The target is a permease from Streptomycetaceae, or possibly a single domain of it.

Target sequence: MSLIEVGPGQAELVVRGPGALATSVRLFDWSRADEYESVFAVEAVADGVRARLENVTVTVWDDMSEFFDGLARDFRGWEGERVWINNHLVVTATFGSGGHVYLGWTLRSGFFPGDWKCTVTTVIEAGEGMTAVAADLREFLRQG

Starting minibinder, 76 residues: GFPDLEPPEMPGFTYQSVEKKKEFDADGDILAYEYAFIYSKDRAKVLVRTEVLDPDGELIDAQNDVMTYEEWLALQ

Backbone model:
Amino acid sequence: MSLIEVGPGQAELVVRGPGALATSVRLFDWSRADEYESVFAVEAVADGVRARLENVTVTVWDDMSEFFDGLARDFRGWEGERVWINNHLVVTATFGSGGHVYLGWTLRSGFFPGDWKCTVTTVIEAGEGMTAVAADLREFLRQG
Amino acid sequence: GFPDLEPPEMPGFTYQSVEKKKEFDADGDILAYEYAFIYSKDRAKVLVRTEVLDPDGELIDAQNDVMTYEEWLALQ
């Protein structure tokens, strides 16, 4: 089960994985850099792991909200892995048995073999759960 | 050669050109194919869309950088 929250003062998006307290991904500290770019922080936590990126830049052409809207729309499932790629944040999505969407959140310093990376998996119910995540993400990205 | 890769649509900007580069590993085998798609808006702004493919043609990195036309000229 996952929980999706919008925090006080400034919106945050929190996506929680199975085992409630062991796995979470948090998007926070959103700001508008200019008319094309926004910046936010990402923190991923799992048992024995904590990774944080202070400045993930997302542009109007990255279609992050559209990616998640698509996942929500396809509540019956899809074949293979869907991928959203940004320089430092990669989100993968696979549709599993029982109507579960497995979101792989990879935080990375870059794409070269020597760059660090950390992947944390959250599990979201298809349909209502993914719709809520997509809506909360759109709200998070429209602050300002 | 390079895998075929079309410049994506960038609303508000007009496609101008692409710069292509191969990256090689220590053994001399292809590590990546890099594409820098260049777009402009009214001679005021330049957008550089970078896409990187692995040797199998799968996308492994994507980035957008917006700058003023003057900033872009300074990098040339």

The site combines aromatic loop residues of the target, including Tyr36, Trp61 and Phe111, with Thr59, Ile85 and Arg108 on its strands and the polar loop residues Asp62 and Asn87. The binder meets it mainly through its fourth strand and a loop carrying Met10, Pro11 and Phe13. Every structure here is a prediction, and every verdict on binding is computed from the modelled interface rather than measured. Each mutant is built on and compared with the baseline, the best design so far.

The first mutant carries L47M, and its predicted affinity is lower. In the binder's third strand, methionine lies against target Trp61 as leucine does, but binder Asn64 loses its contact with that ring. The longer side chain may disturb the packing around the tryptophan.

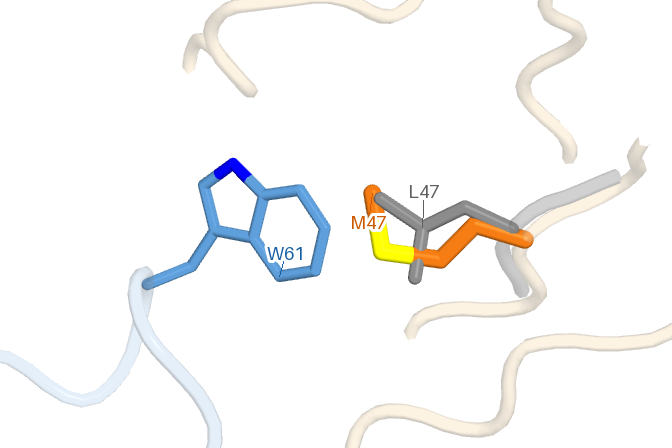
L47M beside target Trp61, with the old side chain in gray, the new one in orange and the target in blue. Dashes in these pictures mark polar contacts in a single prediction; the discussion ignores those that don't recur across predictions.

Pairing M10Y with L59F is computed to be unfavorable. Both sit in binder loops: Tyr10 keeps methionine's contact with target Trp61, while Phe59 only grazes the target Ile85 that leucine rests against. That looser fit is a plausible cause, although the pair does not isolate it.

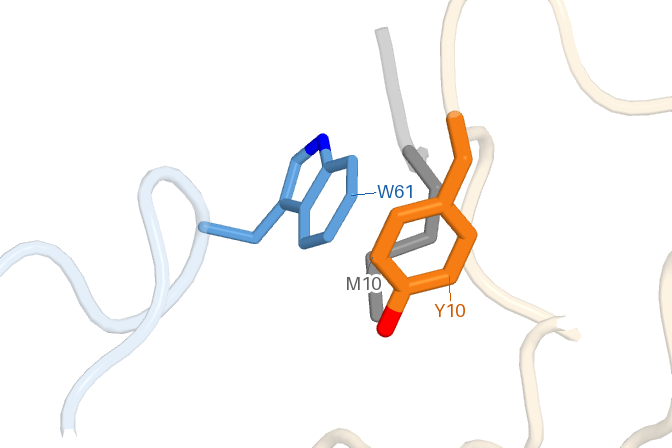
M10Y next to target Trp61.

With N64K, predicted affinity falls. Asn64, in the binder's fourth strand, hydrogen-bonds to target Thr59 and Asp62 and lies against Trp61. The lysine mutant cannot be placed reliably, but a long, charged side chain probably cannot reproduce the short amide's bonds.

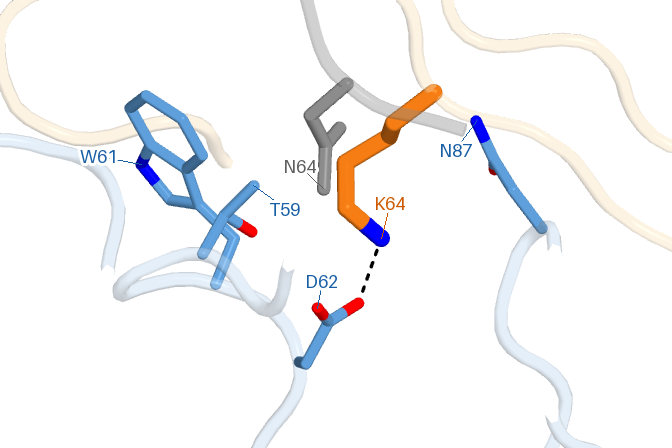
N64K among target Thr59, Trp61, Asp62 and Asn87.

The replacement E23H raises predicted affinity. Glutamate at this first-strand position has no lasting contact with the target, whereas histidine settles against target Phe112. Its ring likely suits an aromatic surface better than a carboxylate does, and E23H joins the baseline.

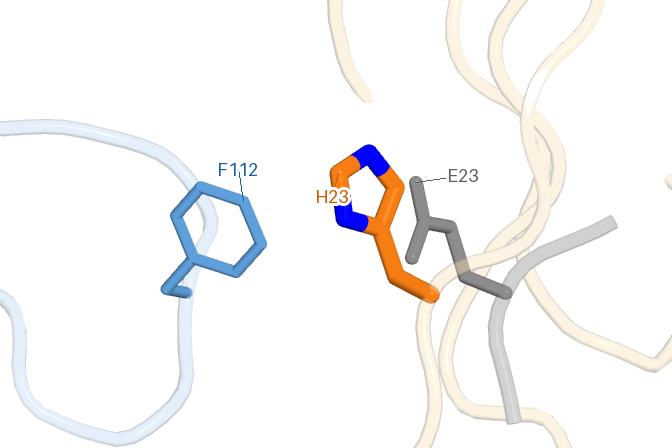
E23H with target Phe112.

Together, M10Y and F13W leave predicted affinity about the same. Binder Tyr10 still meets target Trp61, and Trp13 spans target Tyr36 and Trp61 as phenylalanine does. The larger rings find no new partners, and the backbone hydrogen bond from binder Pro11 to Trp61 disappears. Neither is kept.

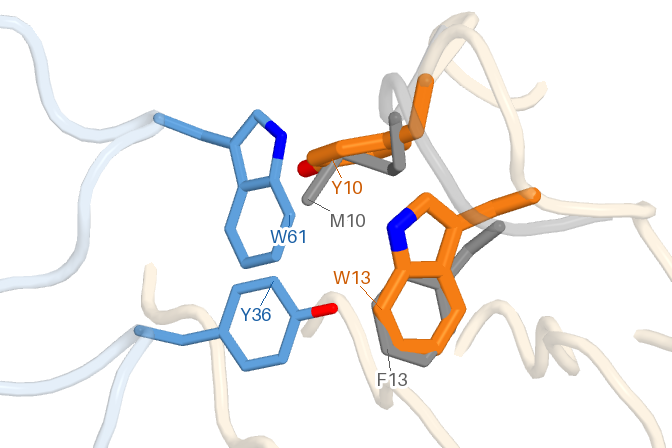
F13W and M10Y with target Tyr36 and Trp61.

Combining M10F and D61N is computed to be roughly neutral, so the baseline stands. Binder Phe10 stays on target Trp61. Binder Asn61 exchanges aspartate's salt bridge with target Arg108 for hydrogen bonds to Asn87 and Arg108, still touching Phe111. Binder Pro11 and Ala62 lose their backbone bonds to the target, so gains and losses may cancel.

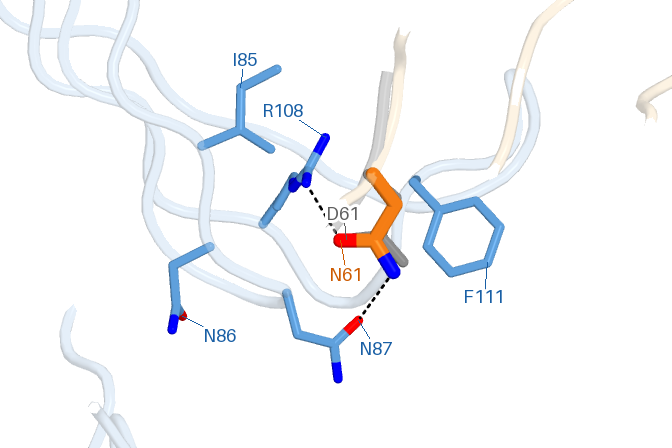
D61N amid target Ile85, Asn86, Asn87, Arg108 and Phe111.

For I60Y, predicted affinity is much lower. Tyrosine retains this fourth-strand position's backbone bond to target Arg108 and its packing against Phe111, and even adds a hydrogen bond to the Phe111 backbone. These contacts do not explain the drop.

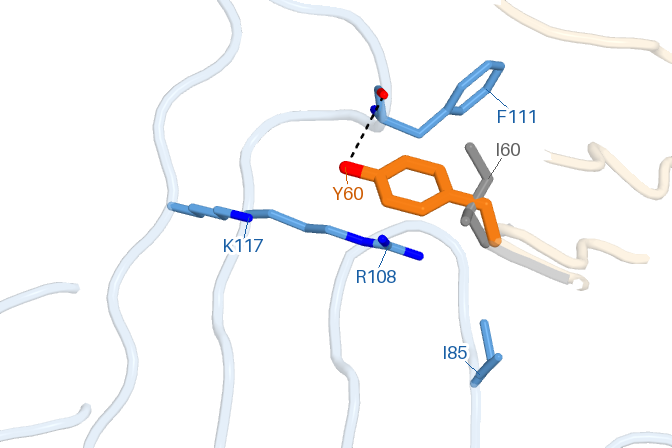
I60Y near target Ile85, Arg108, Phe111 and Lys117.

The fourth-strand pair D61E and D65L is computed to be strongly unfavorable. In the baseline, binder Asp61 forms a salt bridge with target Arg108, while binder Asp65 only brushes target Glu37. The mutant has no dependable docked arrangement, and neither replacement can be blamed alone.

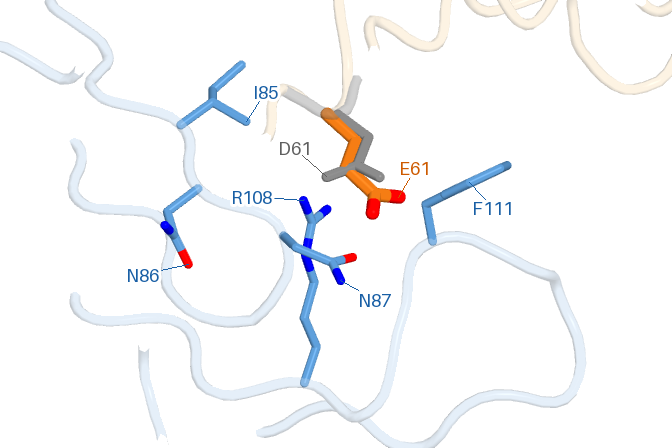
D61E, overlaid on the baseline pose, with target Ile85, Asn86, Asn87, Arg108 and Phe111.

A mutant with F13R and L59S has far lower predicted affinity. Its placement is uncertain, but the original loop residues cover target Tyr36 and Trp61 (Phe13) and target Ile85 (Leu59). Turning both polar presumably removes hydrophobic packing from separate parts of the site.

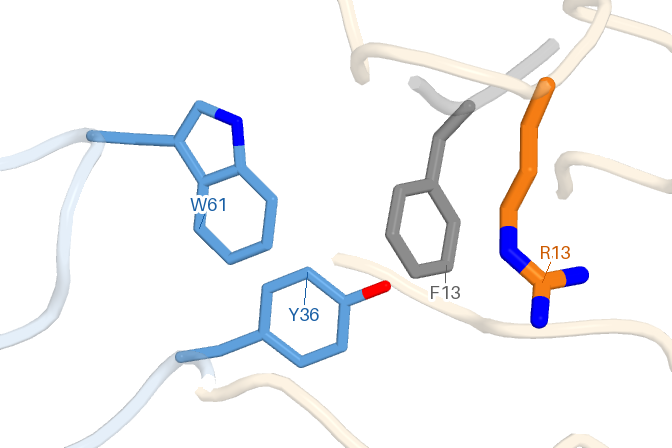
F13R, superposed on the baseline pose, with target Tyr36 and Trp61.

D65P makes little difference to predicted affinity and is not carried forward. Proline, like aspartate, scarcely reaches target Glu37, and binder Pro11 loses its bond to target Trp61. Proline often disrupts strands, yet this position appears to tolerate it.

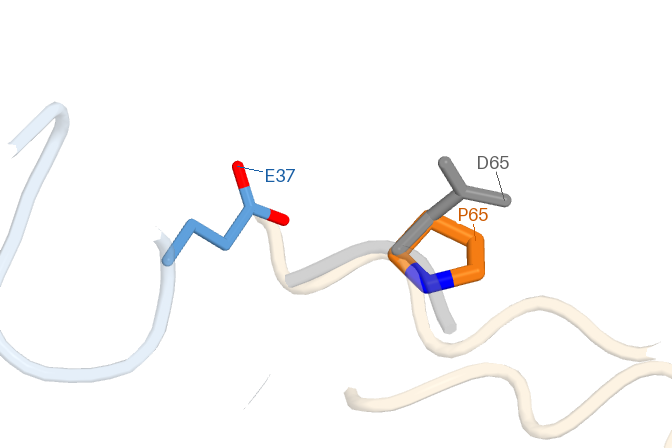
D65P beside target Glu37.

R49Y is computed to be unfavorable. In the current baseline, Arg49 on the binder's third strand forms a salt bridge with target Asp62, whereas tyrosine finds no stable partner. The binder's Pro11 bond also goes, but neutral mutants lose it too, which makes the missing charge pair the likelier cause.

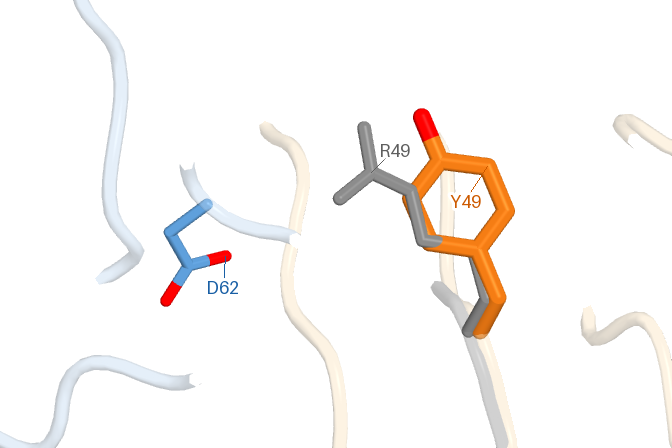
R49Y with target Asp62.

Introducing V66K lowers predicted affinity. Valine on the binder's fourth strand sits against target Tyr36 and Trp61. Lysine keeps Tyr36 and gains a salt bridge with target Asp34, but leaves Trp61. The new charge pair apparently does not repay the lost nonpolar contact.

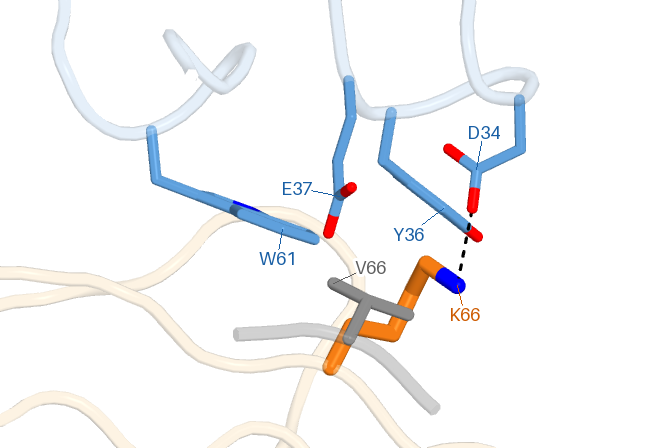
V66K among target Asp34, Tyr36, Glu37 and Trp61.

With P11L and A62V together, predicted affinity is higher. Binder Leu11 preserves the loop's backbone bond to target Trp61. Binder Val62 keeps the backbone pairing with target Asn87 and adds packing against Ile85. Valine suits a strand and its extra contact may explain the gain, but the two are not tested separately. Both enter the baseline.

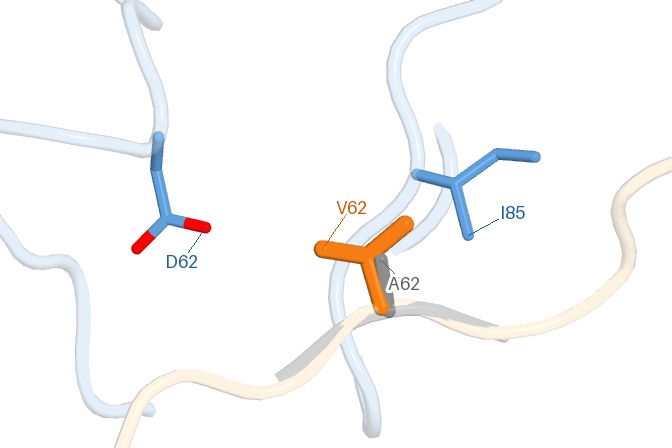
A62V with target Asp62 and Ile85.

L47V is computed to be favorable and is carried forward. Valine touches target Trp61, as leucine and methionine do, so the contact alone does not explain their order. A compact, branched side chain may fit the third strand better and leave more room around the ring.

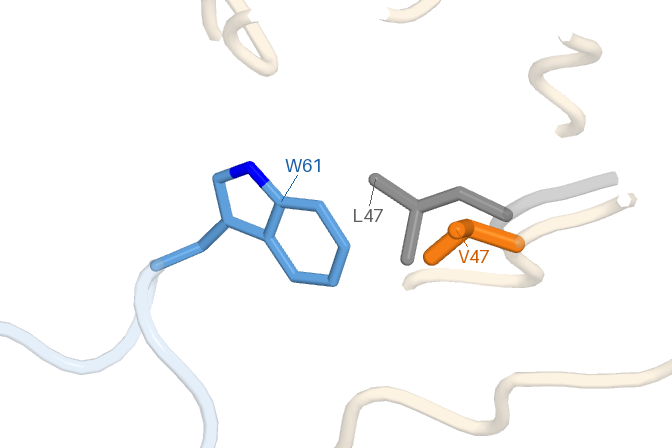
L47V next to target Trp61.

Making both V62F and V66R lowers predicted affinity sharply. In the baseline, binder Val62 lies on target Ile85, and Val66 on target Tyr36, Glu37 and Trp61. No trustworthy pose emerges for the mutant; bulk at the first position, charge at the second, or both could be responsible.

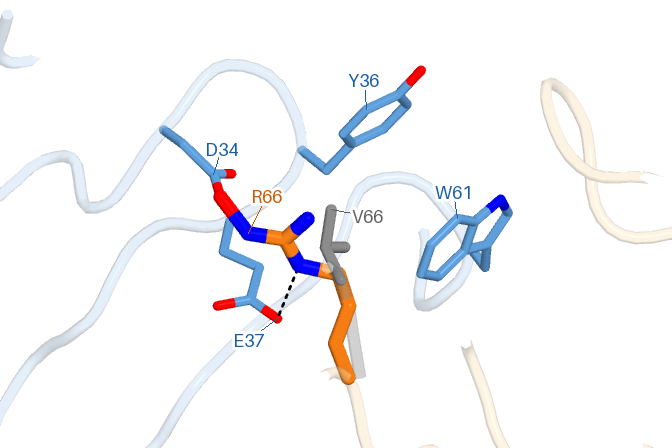
V66R with target Asp34, Tyr36, Glu37 and Trp61.

L31K plus N64F is computed to be very unfavorable. Lys31, in the binder's second strand, retains leucine's contacts with target Phe112 and Pro113. Phe64 lies against target Thr59, Trp61 and Asp62 but lacks asparagine's hydrogen bonds, and binder Leu11 loses its bond to Trp61. This fits the need for Asn64 suggested by N64K, though Lys31 may contribute.

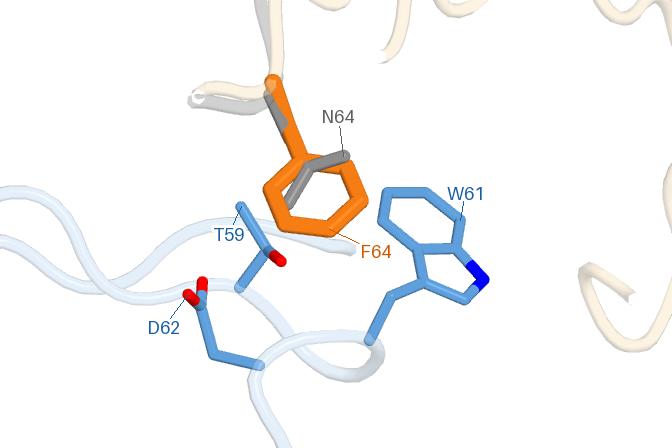
N64F among target Thr59, Trp61 and Asp62.

After H23Y, predicted affinity is essentially unchanged. Tyrosine rests on target Phe112 just as histidine does, suggesting that either ring serves. The baseline keeps His23.

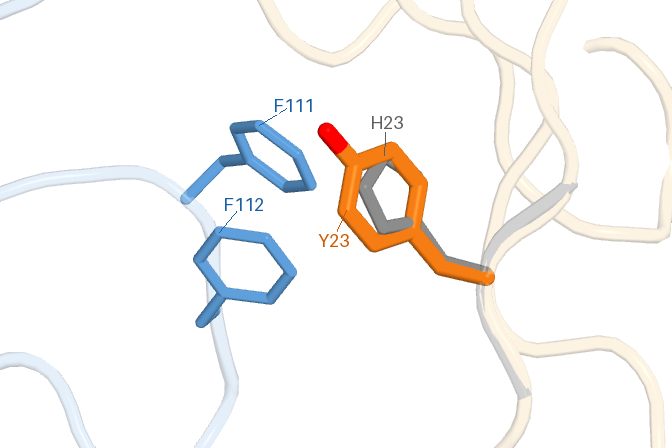
H23Y near target Phe111 and Phe112.

M10I comes out about level in predicted affinity and is not adopted. Isoleucine maintains the loop's contact with target Trp61, and binder Arg49 gains a hydrogen bond to that residue's backbone, without evident benefit.

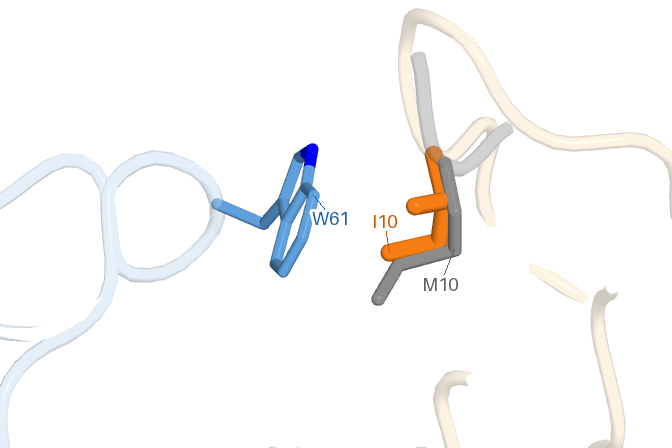
M10I beside target Trp61.

The best design overall carries P11L, E23H, L47V and A62V. Its interface is modelled with confidence, and its predicted affinity is far higher than that of the start.

Final sequence: GFPDLEPPEMLGFTYQSVEKKKHFDADGDILAYEYAFIYSKDRAKVVVRTEVLDPDGELIDVQNDVMTYEEWLALQ

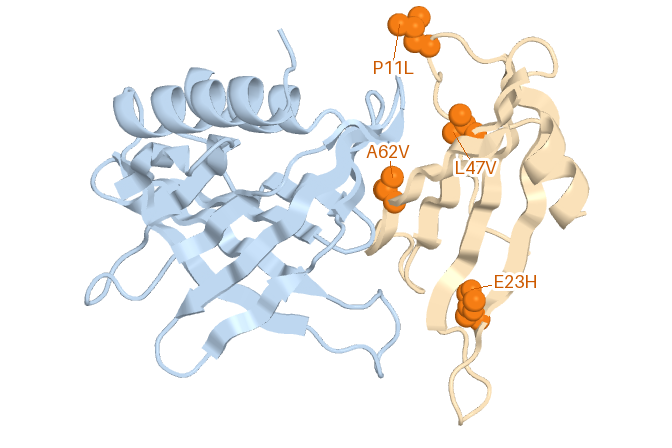
The final complex, with the target in pale blue, the binder in pale orange and side chains that differ from the start as orange spheres.

The predictions favor a binder that surrounds target Trp61 and Tyr36 with nonpolar side chains: a compact valine at binder position 47, valine at 66, an aromatic ring at 13 and a hydrophobic residue at 10, where the exact shape seems to matter little. They also favor a ring at binder position 23 against target Phe112, and Leu59 and Val62 against target Ile85, with Val62's benefit seen only alongside Leu11.

Along the binder's fourth strand, the favored pattern keeps Ile60 on target Phe111, backbone bonds to target Arg108 and Asn87, and Asn64 bonded to target Thr59 and Asp62. A short aspartate, or possibly asparagine, suits binder position 61 beside target Arg108, and arginine is preferred to tyrosine at third-strand position 49. The predictions argue against methionine at binder position 47, tyrosine at 60, a positive charge at 66 and giving up the amide at 64. Phenylalanine at 59 or 62 and polar residues at 13 and 59 also look risky, although that evidence comes only from paired replacements.